Engineer: The target is an (S)-ureidoglycine aminohydrolase cupin domain-containing protein.

Target sequence: MSRFVIAFLAGACLSAPTFAGDDMTKHPQKMSKAEIAGEIFKDKRLVVMTHEGEEGPYQTEDVETFLSTDKKFDSGMYRSGPVRMTLEPYGVDEFMYFLEGGVTLTSDDGTVTEIKAGDAVTIGKEWRGTWDTKGYTKIYVIYSPTPMVGEE

Starting minibinder: MKKKPFYVEIIEKGPGDYELRLYRVNPDGSLKPIQTIKVDPKKAPKRNTLIGALRRQFPAIFDDDDDDE

Here is the predicted structure of the unmutated complex.
Amino acid sequence: MSRFVIAFLAGACLSAPTFAGDDMTKHPQKMSKAEIAGEIFKDKRLVVMTHEGEEGPYQTEDVETFLSTDKKFDSGMYRSGPVRMTLEPYGVDEFMYFLEGGVTLTSDDGTVTEIKAGDAVTIGKEWRGTWDTKGYTKIYVIYSPTPMVGEE
Amino acid sequence: MKKKPFYVEIIEKGPGDYELRLYRVNPDGSLKPIQTIKVDPKKAPKRNTLIGALRRQFPAIFDDDDDDE
């Protein structure tokens, strides 16, 4: 025998190797109470980014728990450090429930909406304004009129 | 004629070590740098995961459709 390198069963049993979005759509994607309380940020899907923002560096943490097959709808949990940015426009429809920290949203006409832990907010894709936070943790649900990842 | 408002360059500096560079697309097609973003190499995500995570911070960045009206 020799020579081989072989073989495992051919993925036969599980060609499941194509994990991408297909795996996310084959089963309900639960977020347990413990995960929502913060354990989800230990998940292997965690993406950590360090942004060199205009007012200094800040970190973000993202765990996408579901992405639809057409890539226009997703949900997950997110953390952000302090940042202030302007949206012109927001570009997606997003529902958010804030678990920690919050955000001050100032619309173009000067209307201020303050969101704190325990609050929820929905922002439509046409909204224009300023997002100002000293840090937060949220659950998010997003609808985008275009796919949220590249064409693959 | 729709313009693409933002462009993201993904640079793999080593296995699983990514840097993202965000640009605004000017009307003449030239690129203005906005921001550099570093990705934790201990979490070596797939390319599409990186793009998705970036859109969660900058939703307007990936909107290919400006308001048509």

Analyst: Every structure and binding outcome here is a prediction from modeling, not a measurement.

Engineer: What does K43R/D63N do in the binder's loops?

Analyst: Predicted binding is much stronger, making this the best design so far. R43 rests against target L46, as lysine did. D63 only leaned on target G91, whereas N63 hydrogen-bonds to that backbone and to target T146. Asparagine's ability to donate hydrogen bonds may help, though neither change is isolated.

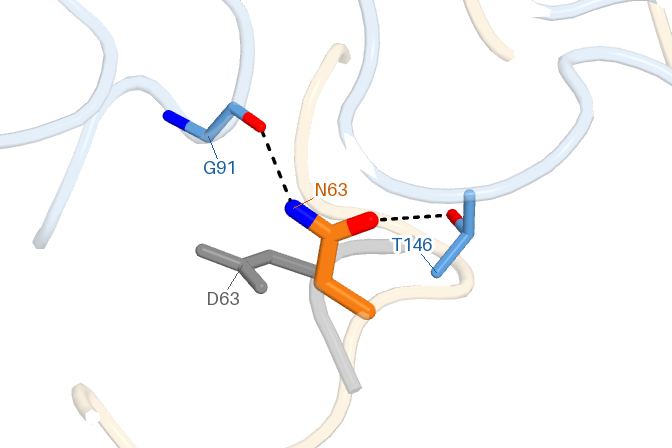
D63N near target G91 and T146, with the old side chain gray, the new one orange and target residues blue. These views use one predicted model apiece and draw its polar contacts as dashes; a bond that most other predictions lack is treated as absent in the text.

Engineer: On that design, what about R43I/R55N?

Analyst: It underperforms badly in silico, with no reliable bound structure. R43 touched target L46, while helical R55 lay against target M148 and hydrogen-bonded to S144, T146 and P147. Asparagine may be too short to reach them, but either change could be responsible.

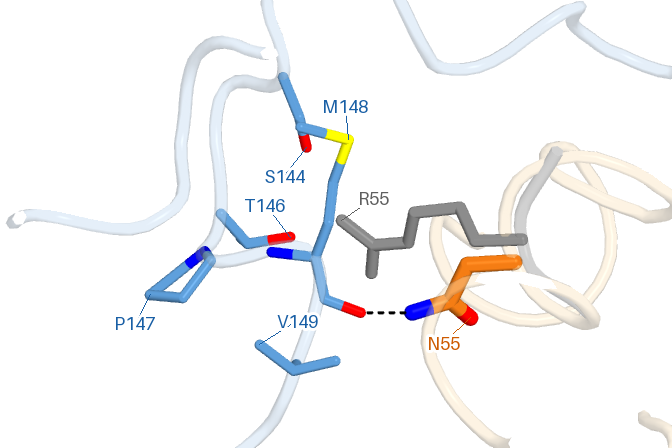
R55N near target S144, T146, P147 and M148.

Engineer: And P45V/G52L?

Analyst: Predicted binding is stronger, and both carry forward. Loop residue P45 grazed target V47, and V45 has no lasting contact. In the helix, G52 hardly reached target M148 and V149, but leucine settles against V149, plausibly filling a hydrophobic gap. The binder also moves, with its K42 hydrogen-bonding to the backbone of target K44 and L46, so credit is uncertain.

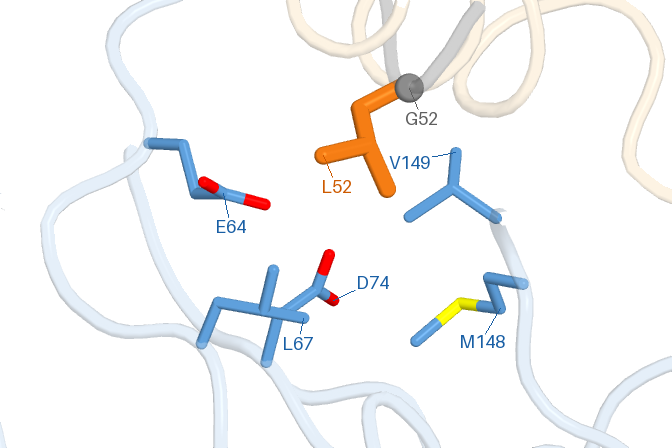
G52L near target L67, M148 and V149.

Engineer: How does L54F/R56T fare in the helix?

Analyst: The pair is predicted to be severely deleterious, leaving no dependable complex. L54 contacted target M49. R56 formed salt bridges with target D62, E64 and D74, hydrogen-bonded to Y140 and lay against Y78 and I142. Threonine has neither the charge nor the reach for that acidic pocket, though phenylalanine's bulk may also hurt.

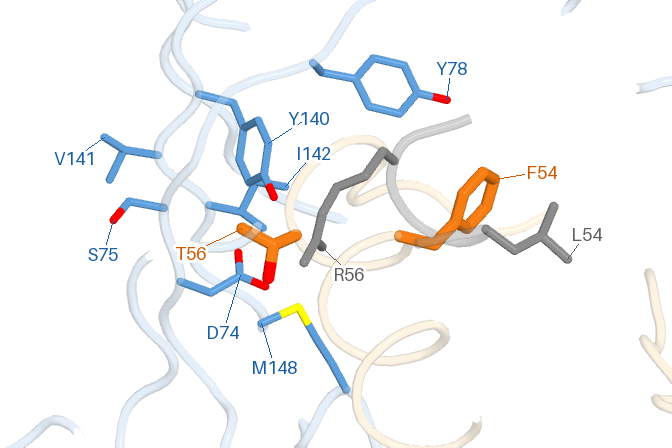
L54F/R56T overlaid on the earlier pose, near target D74, Y78, Y140 and I142.

Engineer: What about T36H, in the third strand?

Analyst: Predicted binding is far weaker, and the binder finds no convincing placement. T36 paired its backbone with that of target E52. Histidine could in principle do the same, so the contacts leave this unexplained.

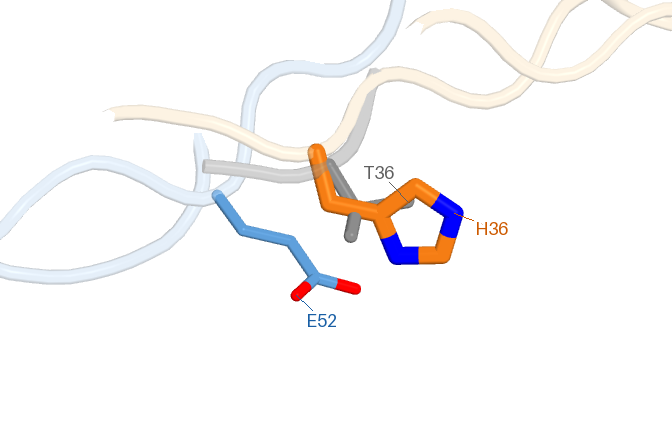
T36H overlaid on the earlier pose, near target E52.

Engineer: And P41T, just past that strand?

Analyst: It outperforms the best design so far in silico and replaces it. Proline made no consistent contact, whereas threonine sits against target V47. The binder repositions, bringing its K42 against target K42, D43 and K44 while giving up some strand hydrogen bonds to target H51 and E52. Removing proline's rigid ring may let the loop fit more closely.

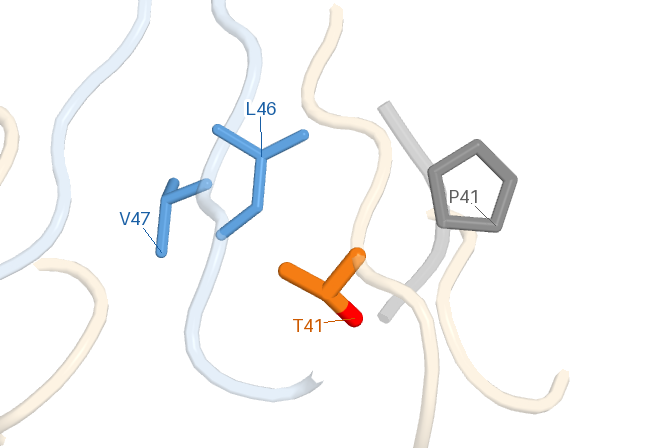
P41T near target L46 and V47, with the old binder overlaid on the new pose.

Engineer: What does T36I do there?

Analyst: It is predicted to be neutral and is not kept. Both residues hydrogen-bond to target E52 through their backbone. Both also branch at the beta carbon, which suits strands and might explain why isoleucine is tolerated where histidine, in an earlier design, was not.

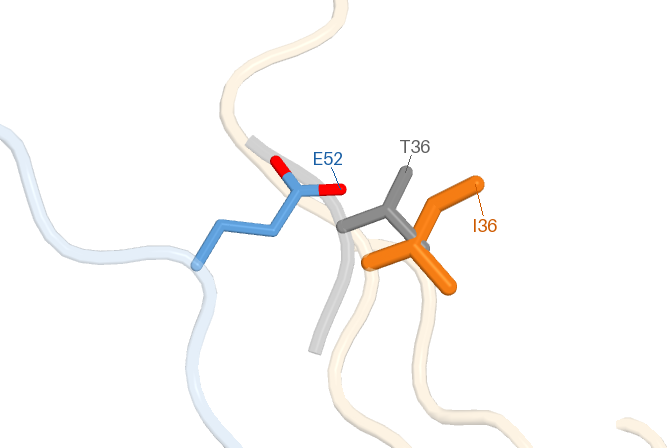
T36I near target E52.

Engineer: And R43I alone?

Analyst: Predicted binding is essentially unchanged, so arginine stays. R43 touches target K44, bringing two positive charges together, while isoleucine only brushes it. Lost contact and relieved repulsion may cancel. This points toward R55N in the earlier pair, although the surrounding design has since changed.

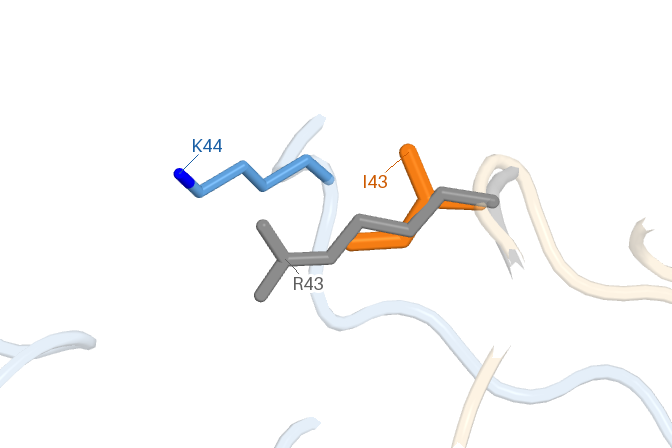
R43I near target K44.

Engineer: What happens with L20R/L52F?

Analyst: It underperforms sharply in silico, without a trustworthy bound arrangement. L20, in the second strand, skimmed target M49, and L52 nestled against target L67 and V149. Arginine could disturb a hydrophobic part of the binder, or phenylalanine could crowd the interface.

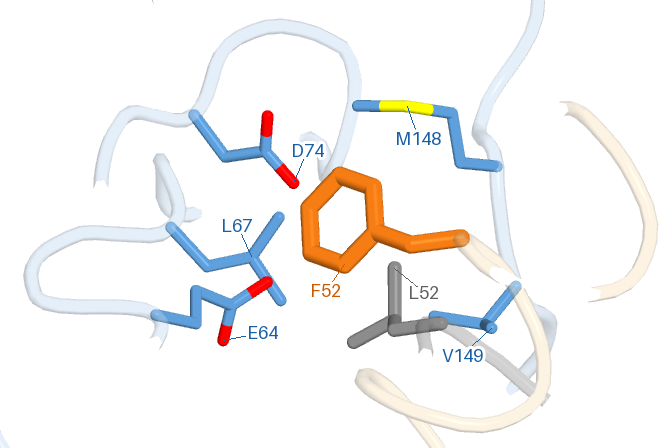
L52F overlaid on the earlier pose, near target L67, M148 and V149.

Engineer: How about the loop changes A60D/E69D?

Analyst: Predicted binding is weaker. A60 lightly touched target P89, Y90 and G91, while D60 contacts target L87 and pairs with the Y90 backbone. Position 69 stays unengaged either way. The added contacts don't explain the decline, though a charge beside leucine may be costly.

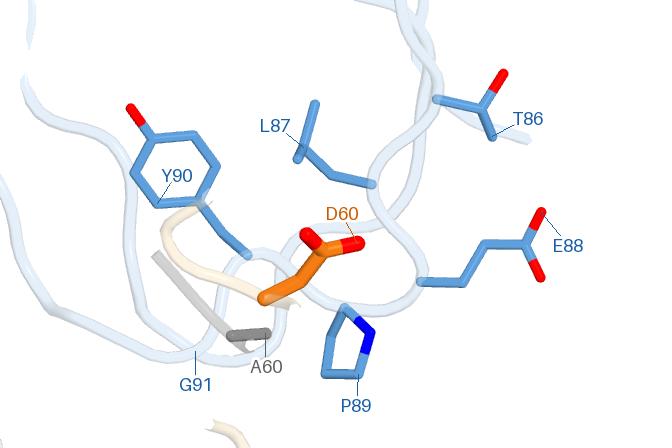
A60D near target L87, P89, Y90 and G91.

Engineer: And D40E, in the third strand?

Analyst: It performs about equally in silico and is not adopted. The binder moves, but glutamate preserves the backbone pairing with target V48, which apparently accommodates either acidic side chain.

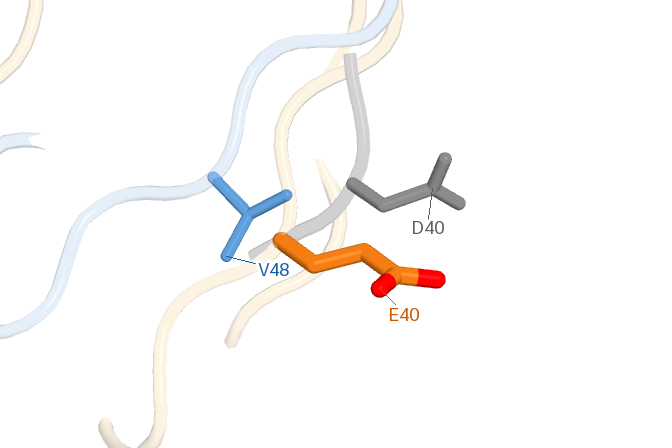
D40E near target V48.

Engineer: What about T36K/R55I?

Analyst: This is predicted to be strongly deleterious, and no credible complex emerges. T36 hydrogen-bonded to target E52, and R55 both lay along target M148 and hydrogen-bonded to its backbone. Lysine lacks threonine's branching and isoleucine's side chain cannot donate hydrogen bonds, so both are suspects.

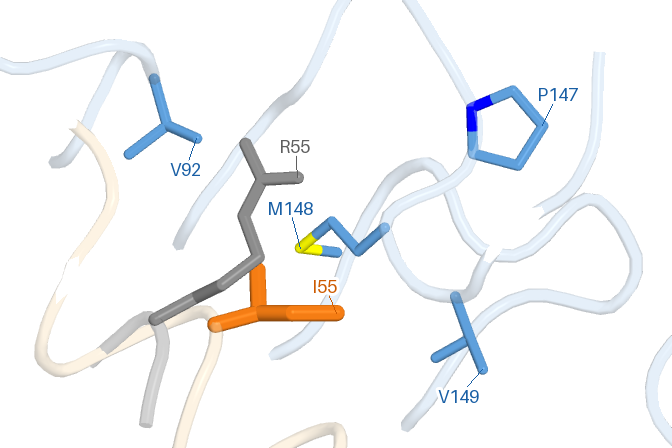
R55I near target P147, M148 and V149.

Engineer: And R43D/L54W?

Analyst: Predicted binding is much weaker, and the binder's position becomes uncertain. Aspartate should suit target K44 electrostatically better than R43 did. L54 only grazed target M49, so tryptophan may instead disrupt the binder's own fold. That would fit the L54F result, but neither aromatic appears alone.

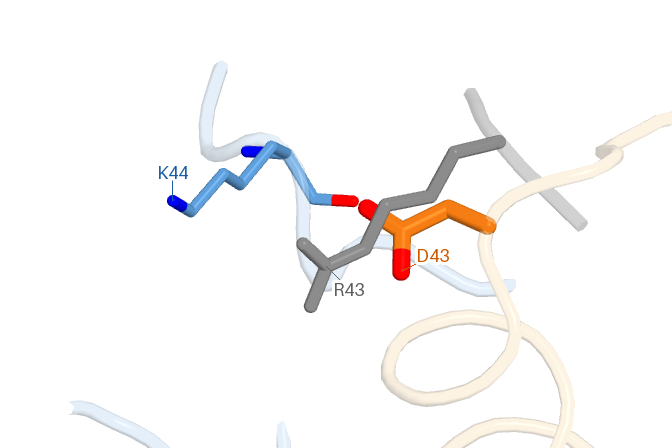
R43D overlaid on the earlier pose, near target K44.

Engineer: What does R55E/F58Y give?

Analyst: It underperforms by a wide margin in silico. E55 still touches target M148, but its hydrogen bond goes to the V149 backbone instead. Binder F58 rested on target M85, whereas the tyrosine contacts and hydrogen-bonds to target H51. Reversing the charge near an acidic surface may be costly, or losing the M85 contact may matter.

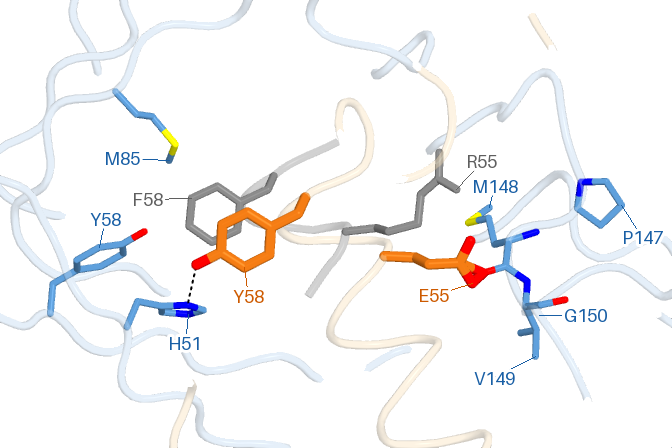
R55E/F58Y near target H51, M85, M148 and V149.

Engineer: How does D40S/L52F compare?

Analyst: Predicted binding is considerably weaker. S40 keeps the backbone pairing with target V48. F52 still meets target L67 but trades V149 for M148, and binder K46 and N48 lose their hold on target E152 as the binder moves. Both pairs containing L52F fare poorly, suggesting the ring fits less well than leucine.

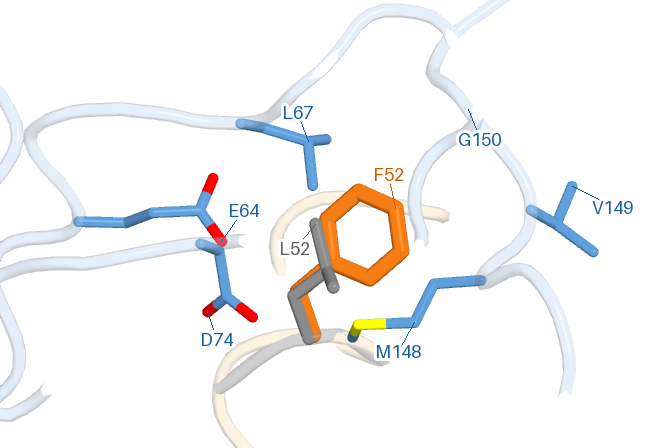
L52F near target L67, M148 and V149.

Engineer: And D40E/Q57A?

Analyst: The pair is predicted to be deleterious. D40E was neutral alone and again pairs with target V48, which implicates Q57A in the helix. Glutamine hydrogen-bonded to target Y58 and Y78 and lay against H51 and M85. Alanine loses those bonds and scarcely reaches the pocket's walls.

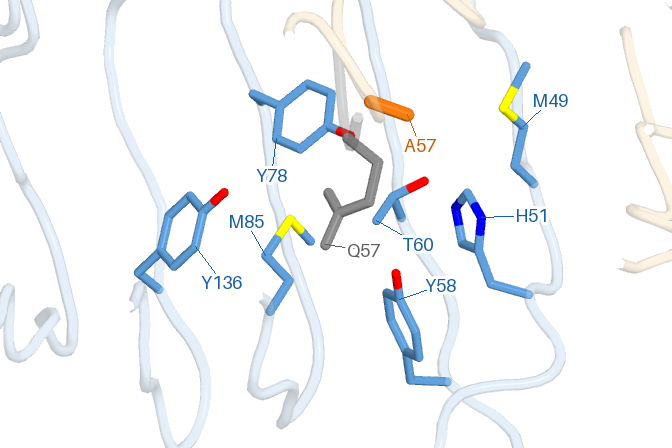
Q57A near target H51, Y58, Y78 and M85.

Engineer: What about K38M/A53K?

Analyst: Predicted binding is far weaker. M38 keeps the strand's backbone pairing with target T50. In the helix, A53 fitted against target V47 and M49, while K53 loses M49 and forms salt bridges with target D62 and E64. The binder moves, and its K42 leaves the target loop. Lysine may be too large here despite its salt bridges, though K38M could contribute.

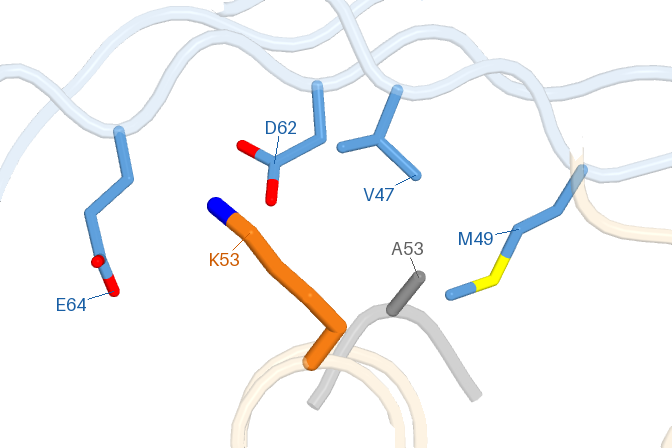
A53K near target V47, M49, D62 and E64.

Engineer: Which design is best overall?

Analyst: The one carrying P41T/K43R/P45V/G52L/D63N, whose predicted binding is much stronger than at the start, with a confidently modeled interface.

Final sequence: MKKKPFYVEIIEKGPGDYELRLYRVNPDGSLKPIQTIKVDTKRAVKRNTLILALRRQFPAIFNDDDDDE

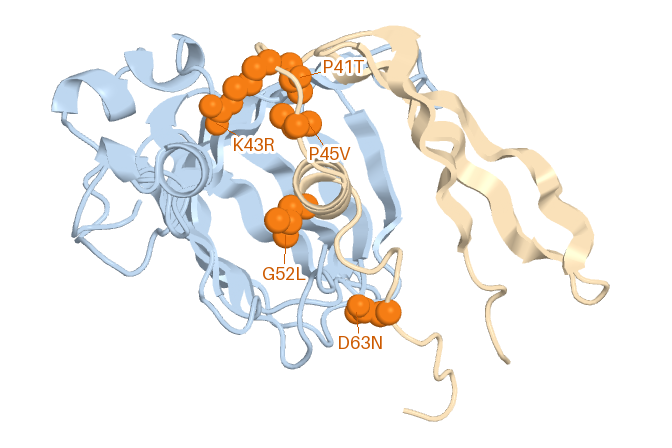
The whole final complex, with the target pale blue, the binder pale orange and side chains that differ from the start as orange spheres.

Engineer: So what does this target want from a binder?

Analyst: The predictions favor a strand at binder positions 36 to 40 running along target V48, T50 and E52, with threonine or isoleucine at 36, followed by threonine at 41 against target V47.

In the helix, they favor leucine at 52 against target L67 and V149, a small residue at 53, arginine at 55 along target M148, arginine at 56 in the pocket of target D62, E64 and D74, and glutamine at 57 reaching target Y58 and Y78. Beyond it, binder F58 covers target M85 and N63 hydrogen-bonds to target G91. Binder positions 40 and 43 allow some variation.

The modeling disfavors histidine at 36 and alanine at 57. With less certainty, because these changes come only in pairs, it also argues against aromatics at 52 or 54, lysine at 53 and replacing either helix arginine. Extra hydrogen bonds or salt bridges do not guarantee stronger predicted binding.